Designing a minibinder against CdaR

The target is the carbohydrate diacid transcriptional activator CdaR, from Eubacteriales.

Target sequence: MKENVTFYRDLVVDHMLICYKREVDLQRLIPEKVDYLYRLDEEKKLDFVHTLFCYADHGFDMSETAKVLHIHYNTLKYRITRIQELTGFNLHVPGRCAELLIIKRILLLLGRPID

Starting binder: DEELFDLALQALRFAIDYYSRGNPTEEEIEKHIRISRKALRSAFPGEVSDEELERRLRRAFYRLRRQ

Predicted starting complex, target first:
């Protein structure tokens, strides 16, 4: 149902990014702040990258995201607050969720792990 | 599929903003318009005319210059 629409969306975005990859370095499209989260997760054994993109996958729904991640709501609230502090992202502005989903497709195309 | 087309434009706009660090030259804008035109035509064959595609691309990438 909704999964079919999400799958088609991802195929379209992936197709566009493959065309882009031929002309530009896709790594330059990744915000430095996202690379910073990857380094923190690796160094401190954290799960911030996975948490962020899971949150975006669920439309910034705190309850649904907490269920999917198998953590308590307050734990997720802490993680999202920390992520915003560390990255400077204001996650709750128009368009941010779509931007993160595009970044997710770039990361996947580059072979970067998310979960 | 108007919603997916708008998402695609948003993605391409995001790309130029990050590639240029928010300050693209005209040459960079024209390069990204060329890449985006090819990609969008490939992804959405026949959904919009070539004229409308070009108009939407230029509006999205040159909006500050129109103001």
């Amino acid at each position: 149902m909704k999964e079919n629409v999400t799958f088609y969306r991802d195929l379209v975005v992936d197709h566009m990014l493959i065309c882009y990859k031929r002309e530009v370095d896709l790594q330059r499209l990744i915000p430095e702040k996202v690379d910073y989260l990857y380094r923190l997760d690796e160094e401190k054994k954290l799960d911030f990258v996975h948490t962020l993109f899971c949150y975006a996958d669920h439309g910034f729904d705190m309850s649904e995201t907490a269920k999917v991640l198998h953590i308590h709501y307050n734990t997720l609230k802490y993680r999202i607050t920390r992520i915003q502090e560390l990255t400077g992202f204001n996650l709750h502005v128009p368009g941010r969720c779509a931007e993160l989903l595009i970044i997710k497709r770039i990361l996947l195309l580059l072979g970067r792990p998310i979960d | 599929d108007e919603e997916l087309f708008d998402l695609a434009l948003q993605a391409l706009r995001f790309a130029i903003d990050y590639y240029s660090r928010g300050n693209p030259t005209e040459e960079e804008i024209e390069k990204h318009i060329r890449i985006s035109r090819k990609a969008l035509r490939s992804a959405f064959p026949g959904e919009v005319s070539d004229e409308e595609l070009e108009r939407r691309l230029r509006r999205a990438f040159y909006r500050l210059r129109r103001q």

All structures and effects on binding here are computed estimates, and none has been tested in the laboratory.

1. We begin with A to Y at position 11, Y to I at 18 and I to M at 35. In silico, this variant's affinity declines relative to the starting binder. Neither sequence settles convincingly on the target, so we have no dependable contacts to explain the decline. The starting binder remains our working design.

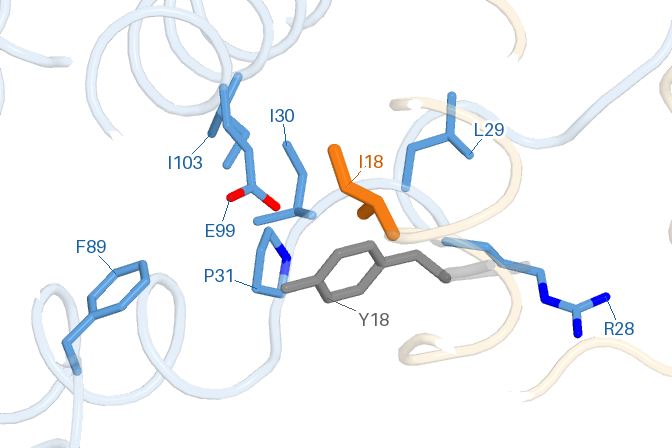
Y to I at binder position 18, near target L29, P31 and I103; in close-ups, old side chains are gray, new ones orange and target residues blue. The close-ups each come from a single predicted structure, whose polar contacts are dashed; the text follows the consensus of the predictions, so the two can differ.

2. Next come L to I at position 4 and F to M at 14, both in the first helix. With these in place, the binder is predicted to roughly match the working design. Each exchanges one hydrophobic side chain for another, and the placement on the target stays uncertain. We keep neither.

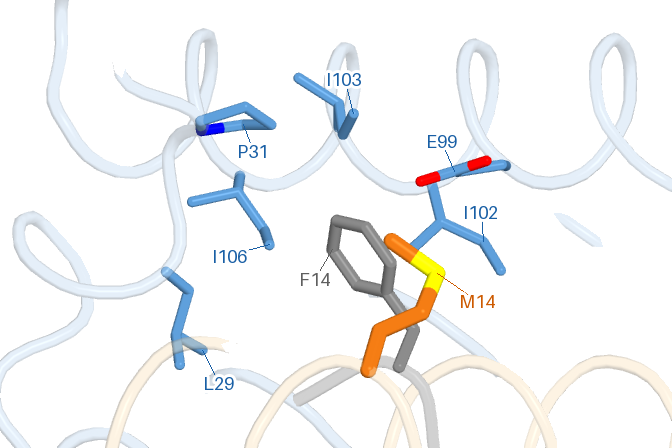
F to M at binder position 14, with target L29, E99, I102 and I103.

3. Now take L to M at position 12 and F to Y at 14. This variant's modelled grip is about as tight as before. A more flexible chain at one site and an added hydroxyl at the other still yield no reliable binding arrangement, and the working design stands.

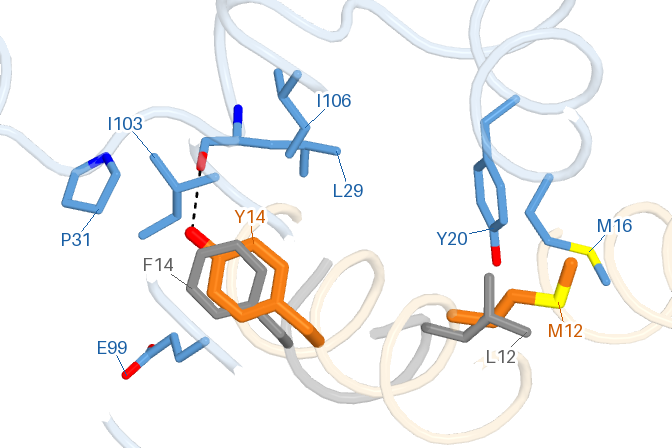
F to Y at binder position 14 and L to M at 12, with target M16, Y20, L29 and E99.

4. For A to I at position 43, in the second helix, the model expects binding to rise sharply. A well-defined complex appears, with the new isoleucine resting against target V12, H15 and M16. Alanine offers only a methyl group, while isoleucine can cover more of this largely nonpolar patch, which plausibly anchors the binder. This becomes the working design.

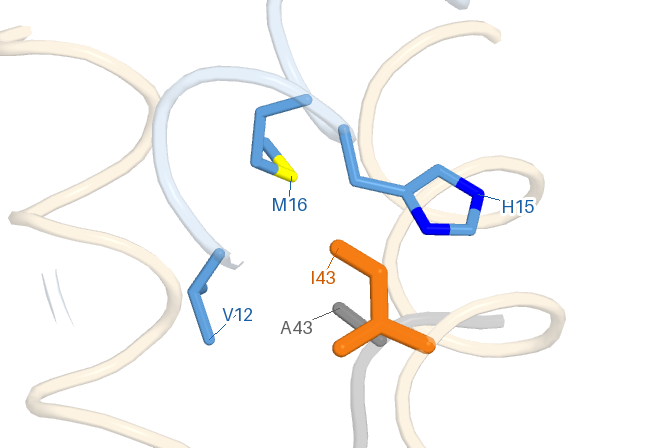
A to I at binder position 43, with target V12, H15 and M16.

5. When we introduce D to V at position 1, L to V at 9 and L to F at 40, the predicted complex is weaker. Position 1 still grazes target Y8, position 9 still meets target I102, and position 40 still meets target M16. A shorter valine or bulkier phenylalanine may fit less well, but these unchanged partners do not explain the loss. We drop all three.

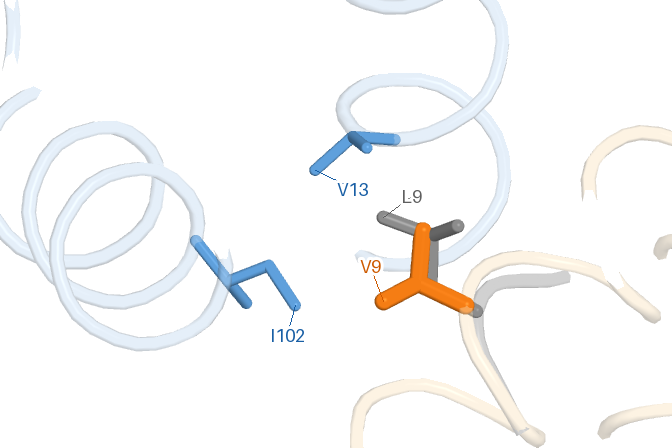
L to V at binder position 9, with target V13 and I102.

6. This variant has L to H at position 7 and K to R at 38. Its computed affinity falls below the working design's. Neither old residue had a lasting contact; now the histidine hydrogen-bonds to target R9, and the arginine forms a salt bridge with target E23. But the binder shifts, and despite some other new contacts, its F5 leaves target R9 and V12 and its L9 leaves target I102. The gains may not repay that lost packing, and we keep neither edit.

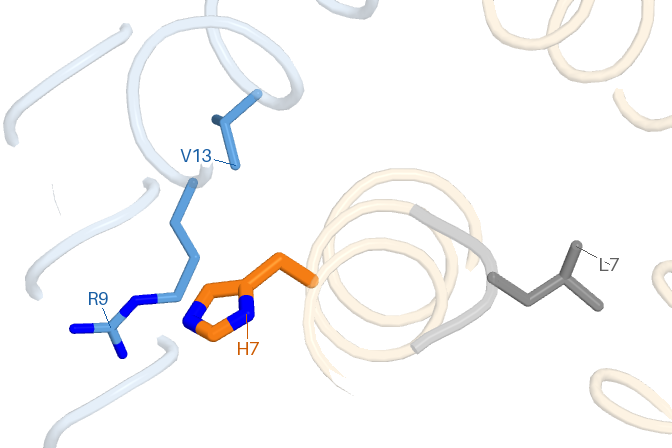
L to H at binder position 7, with target R9 and V13 and the old binder overlaid on the new pose.

7. With A to I at position 39, in the second helix, the binder is predicted to underperform the working design. Alanine lies against target M16 and C19, and isoleucine reaches target Y20 too. Again the binder moves: its L4 and L7 gain contacts while its F5 and L9 lose theirs. In this version of the binder, the extra bulk seems to come at the expense of packing elsewhere. We retain alanine.

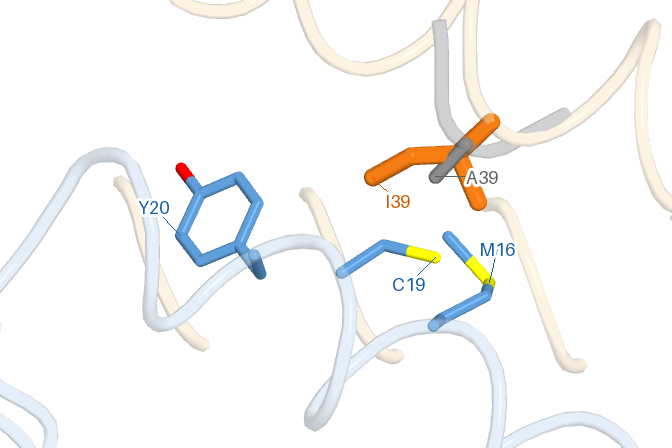
A to I at binder position 39, with target M16, C19 and Y20.

8. Back in the first helix, we make F to I at position 14, A to I at 15 and Y to L at 18. The predicted grip is tighter than before. The two aromatics had no stable partners, and the alanine only brushed target Y20. Now the binder repositions, with I14 against target A98, E99 and I102, I15 against target Y20 and L29, and L18 against target L29, P31, E99 and I103. Branched aliphatic chains appear to suit this mostly hydrophobic surface, though we cannot divide the credit. All three enter the working design.

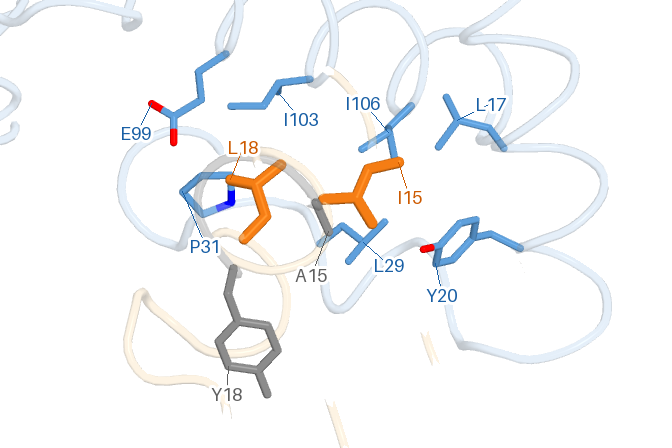
Y to L at binder position 18 and A to I at 15, with target Y20, L29, P31 and I103 and the old binder overlaid on the new pose.

9. For Q to M at position 10, the model expects binding to fall. Glutamine just grazes target A98, and methionine finds no lasting partner. Over on the second helix, binder K38 loses its salt bridge to target E23, and binder S42 its hydrogen bond to target H15. The cost may therefore be indirect, and glutamine stays.

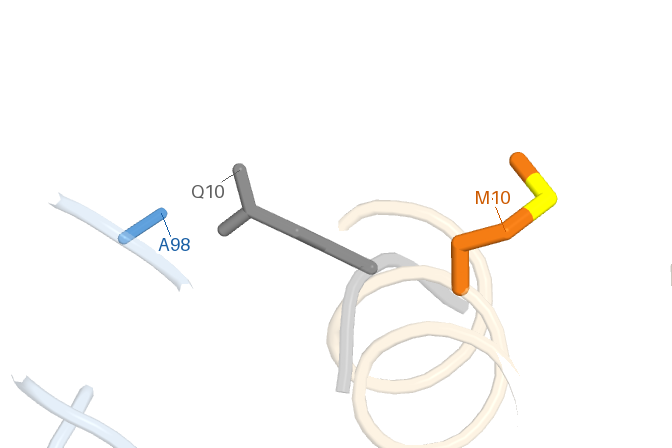
Q to M at binder position 10, with target A98.

10. With I to Q at position 14, I to V at 15 and K to I at 31, the modelled complex is weaker. Glutamine gives up the packing on target A98, E99 and I102, valine still reaches target Y20 and L29, and position 31 loses its faint touch on target E23 and V24. The binder also shifts, taking its L18 off target L29. Putting a polar group at 14 is a plausible culprit, but it is not tested alone. We discard this variant.

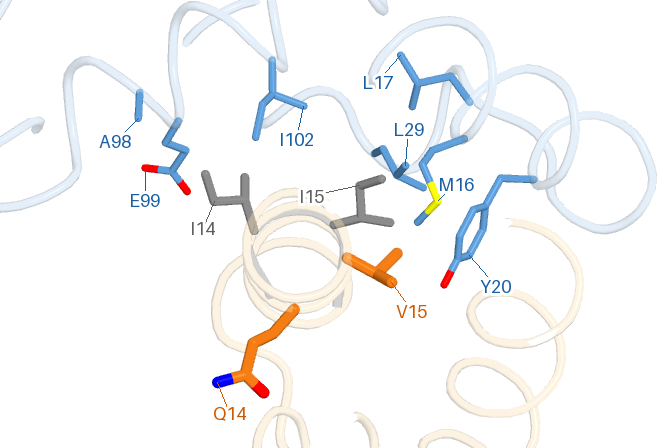
I to V at binder position 15 and I to Q at 14, with target Y20, L29, A98, E99 and I102.

11. Now we try I to A at position 15 by itself. In silico, affinity declines relative to the working design. Alanine keeps contact with target Y20 but cannot reach target L29, and binder H32 and S36 lose their hydrogen bonds with that tyrosine. A new bond from binder K31 to the backbone of target E23 apparently does not compensate. The larger chain seems useful for spanning Y20 and L29, so isoleucine stays.

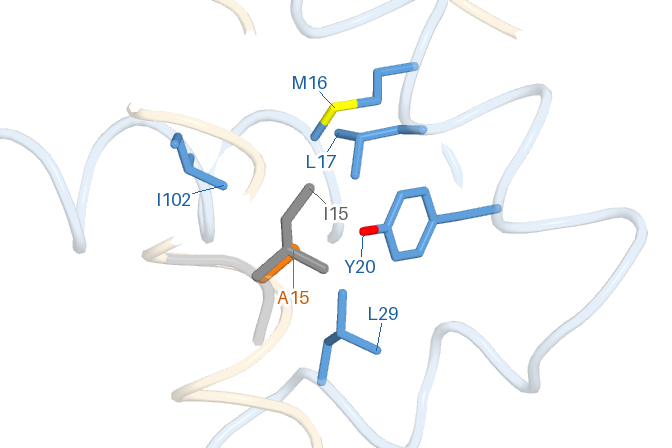
I to A at binder position 15, with target Y20, L29 and I102.

12. With L to G at position 12 and H to M at 32, the binder is predicted to outperform the working design. Position 12 only skims target M16 and Y20 either way. Methionine gives up histidine's backbone hydrogen bond with target Y20 but packs against both Y20 and V24, and binder I15 now reaches target I102. Better nonpolar packing may outweigh the costs, which include a lost salt bridge to target E23 and like charges approaching target E99 and R96. We carry both edits forward.

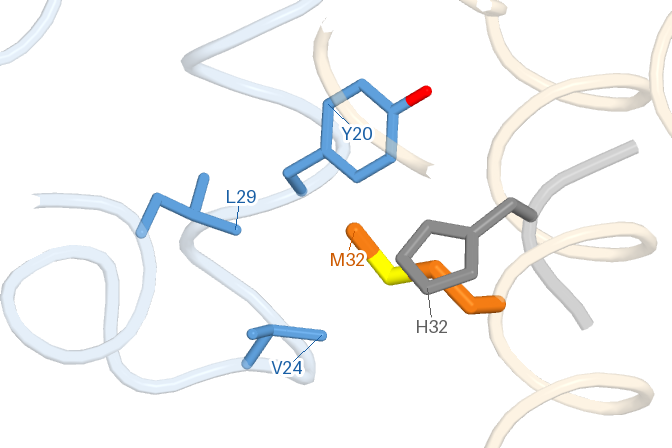
H to M at binder position 32, with target Y20, V24 and L29.

13. Next are G to L at position 12, K to A at 31 and I to L at 43. The computed grip is looser than before. Leucine at 12 presses on target M16, position 31 no longer brushes target E23, and position 43 keeps target V12 and H15. Salt bridges form with target R28 and E23, yet binder I15 loses target I102, L40 loses target M16, and Y19 loses a hydrogen bond to target R28. The helices may be sitting less snugly, and we keep none of these edits.

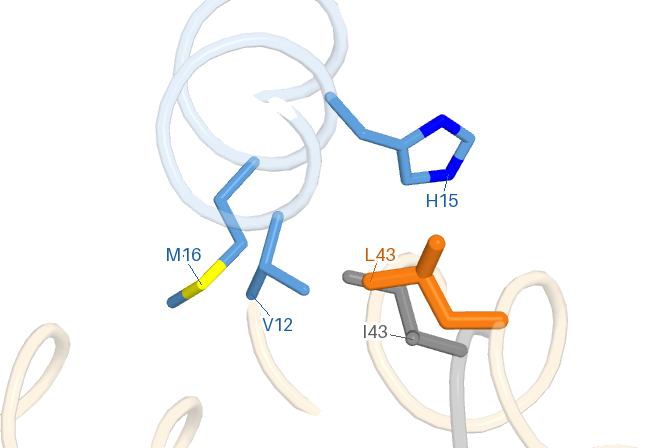
I to L at binder position 43, with target V12, H15 and M16.

14. For L to Q at position 4, A to I at 11 and I to F at 35, the model expects binding to fall. Position 4 still meets target Y8. Position 11 extends from target M16 to V12, V13 and I102, and position 35 adds target V24 to Y20 and E23. However, binder I14 loses target A98, and binder I15 loses target I102. The added bulk may displace useful neighbors, so more contacts need not mean a better fit. The working design is unchanged.

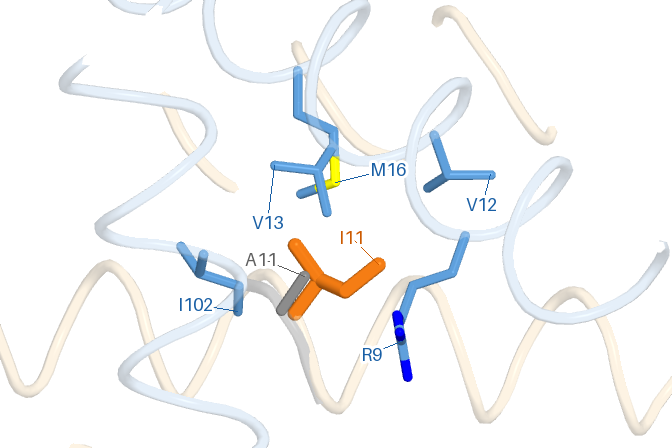
A to I at binder position 11, with target V12, V13, M16 and I102.

15. When L to H at position 7 and A to I at 39 are introduced together, the predicted complex is tighter. Histidine lies against target R9, as leucine did, and isoleucine adds target Y20 to M16 and C19. Binder I43 trades target V12 for M16, while binder F44 picks up V12 and L4 gains target R9. Both edits appeared in weaker variants earlier, but the binder has since been reseated and may now accommodate them. Both join the working design.

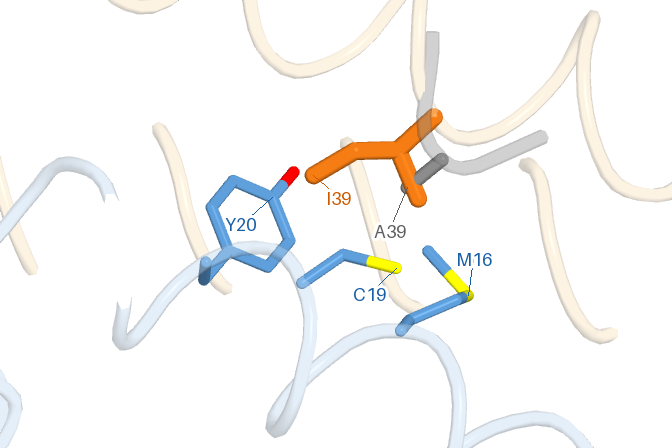
A to I at binder position 39, with target M16, C19 and Y20.

16. Here we make E to M at position 47, in a loop, and L to I at 53, in the third helix. Computed affinity is on par with the working design's. Neither position holds onto the target before or after, which probably explains the lack of effect. We leave both as they were.

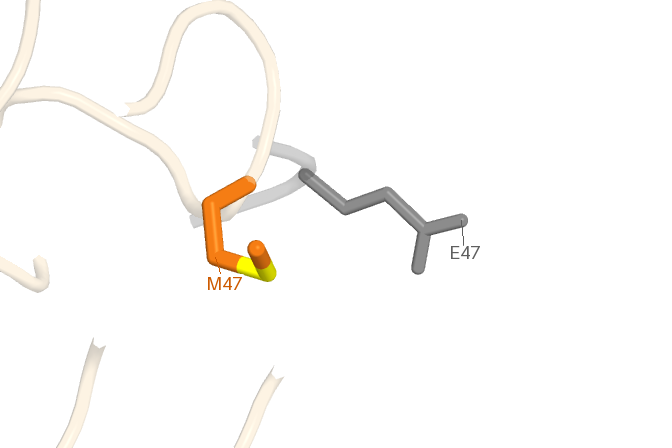
E to M at binder position 47, with no target residue near enough to draw.

17. With A to K at position 8, I to Y at 14 and F to M at 44, the binder is predicted to underperform the working design by a wide margin. Previously, position 8 skimmed target V12 and M16, position 14 met target A98, E99 and I102, and position 44 met target V12. Now no trustworthy complex forms. A charge beside nonpolar residues, or a ring where isoleucine fitted, could be responsible, but we cannot separate the edits. All are dropped.

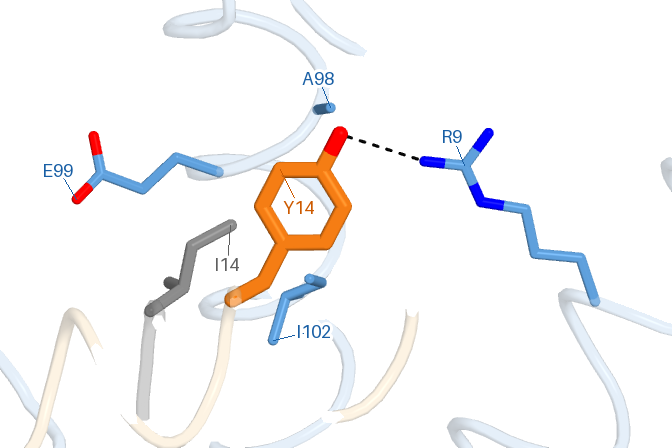
I to Y at binder position 14, with target A98, E99 and I102.

18. Consider E to D at position 3 and I to W at 39. The modelled grip is far looser than before. Aspartate turns a glancing contact with target R9 into a salt bridge. Tryptophan keeps target M16 and C19, adds V12 and H15, and hydrogen-bonds to H15, but leaves Y20. Binder A11, L18 and S36 also lose packing on target M16, P31 and Y20, respectively. The large ring may disturb the fit of both helices, and we keep neither edit.

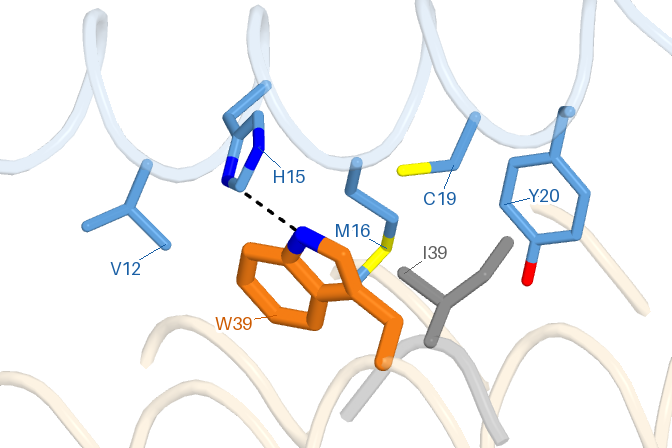
I to W at binder position 39, with target V12, H15, M16, C19 and Y20.

19. For Y to A at position 19, the model expects binding to fall steeply. Tyrosine spreads across target V24, R28 and L29, whereas alanine hardly reaches L29, and binder I15 loses L29 as well. The broad ring probably both covers this patch and supports its neighbor's packing. Tyrosine stays.

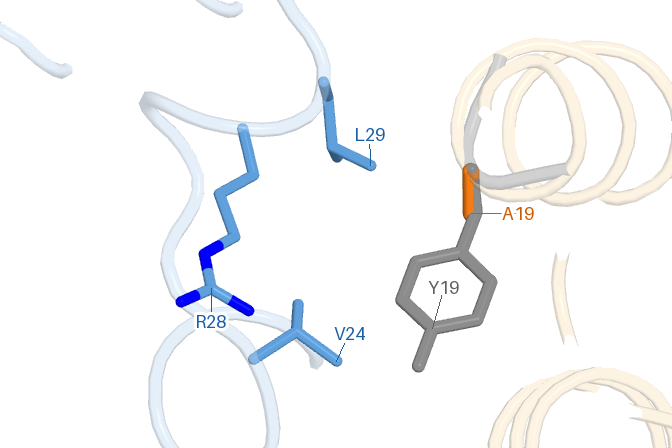
Y to A at binder position 19, with target V24, R28 and L29.

The best design overall is variant 15, which has a well-defined modelled interface and is predicted to bind far better than the starting binder. It carries H7, G12, I14, I15, L18, M32, I39 and I43 as its edits.

Final binder: DEELFDHALQAGRIIIDLYSRGNPTEEEIEKMIRISRKILRSIFPGEVSDEELERRLRRAFYRLRRQ

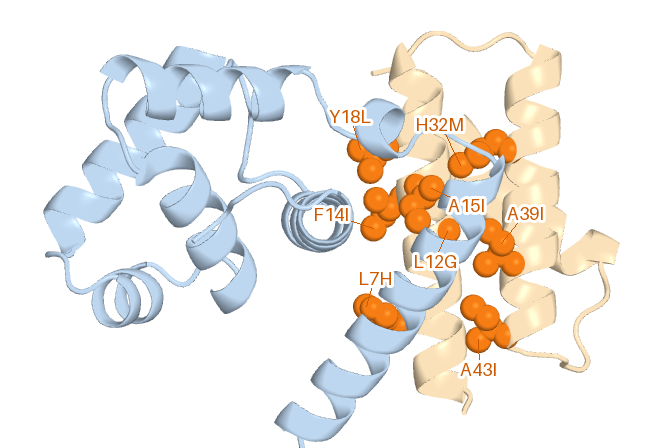
The final complex, with the target pale blue, the binder pale orange and side chains that differ from the start as orange spheres.

So what does CdaR want from a binder? The predictions favor two helices presenting closely fitted, mostly hydrophobic side chains. On the first, they favor branched aliphatic residues at 14, 15 and 18, covering target Y20, L29, P31, A98, E99, I102 and I103, and a broad tyrosine at 19 over target V24, R28 and L29. On the second, they favor methionine at 32 against target Y20 and V24, and isoleucines at 39 and 43 along target H15, M16, C19 and Y20, although isoleucine at 39 is favored only in the later design. Binder L4, H7, A11, I35, S36, L40 and F44 complete the interface, along with a salt bridge from binder R21 to target E99. Single edits make the clearest case for positions 15, 19 and 43; the support for most others comes from combinations.

The predictions argue against shrinking 15 or 19 to alanine and against methionine at 10. More tentatively, they disfavor glutamine or tyrosine at 14, tryptophan at 39, and larger residues at 8, 11 and 12. They also caution against gaining a salt bridge or hydrogen bond at the price of established packing.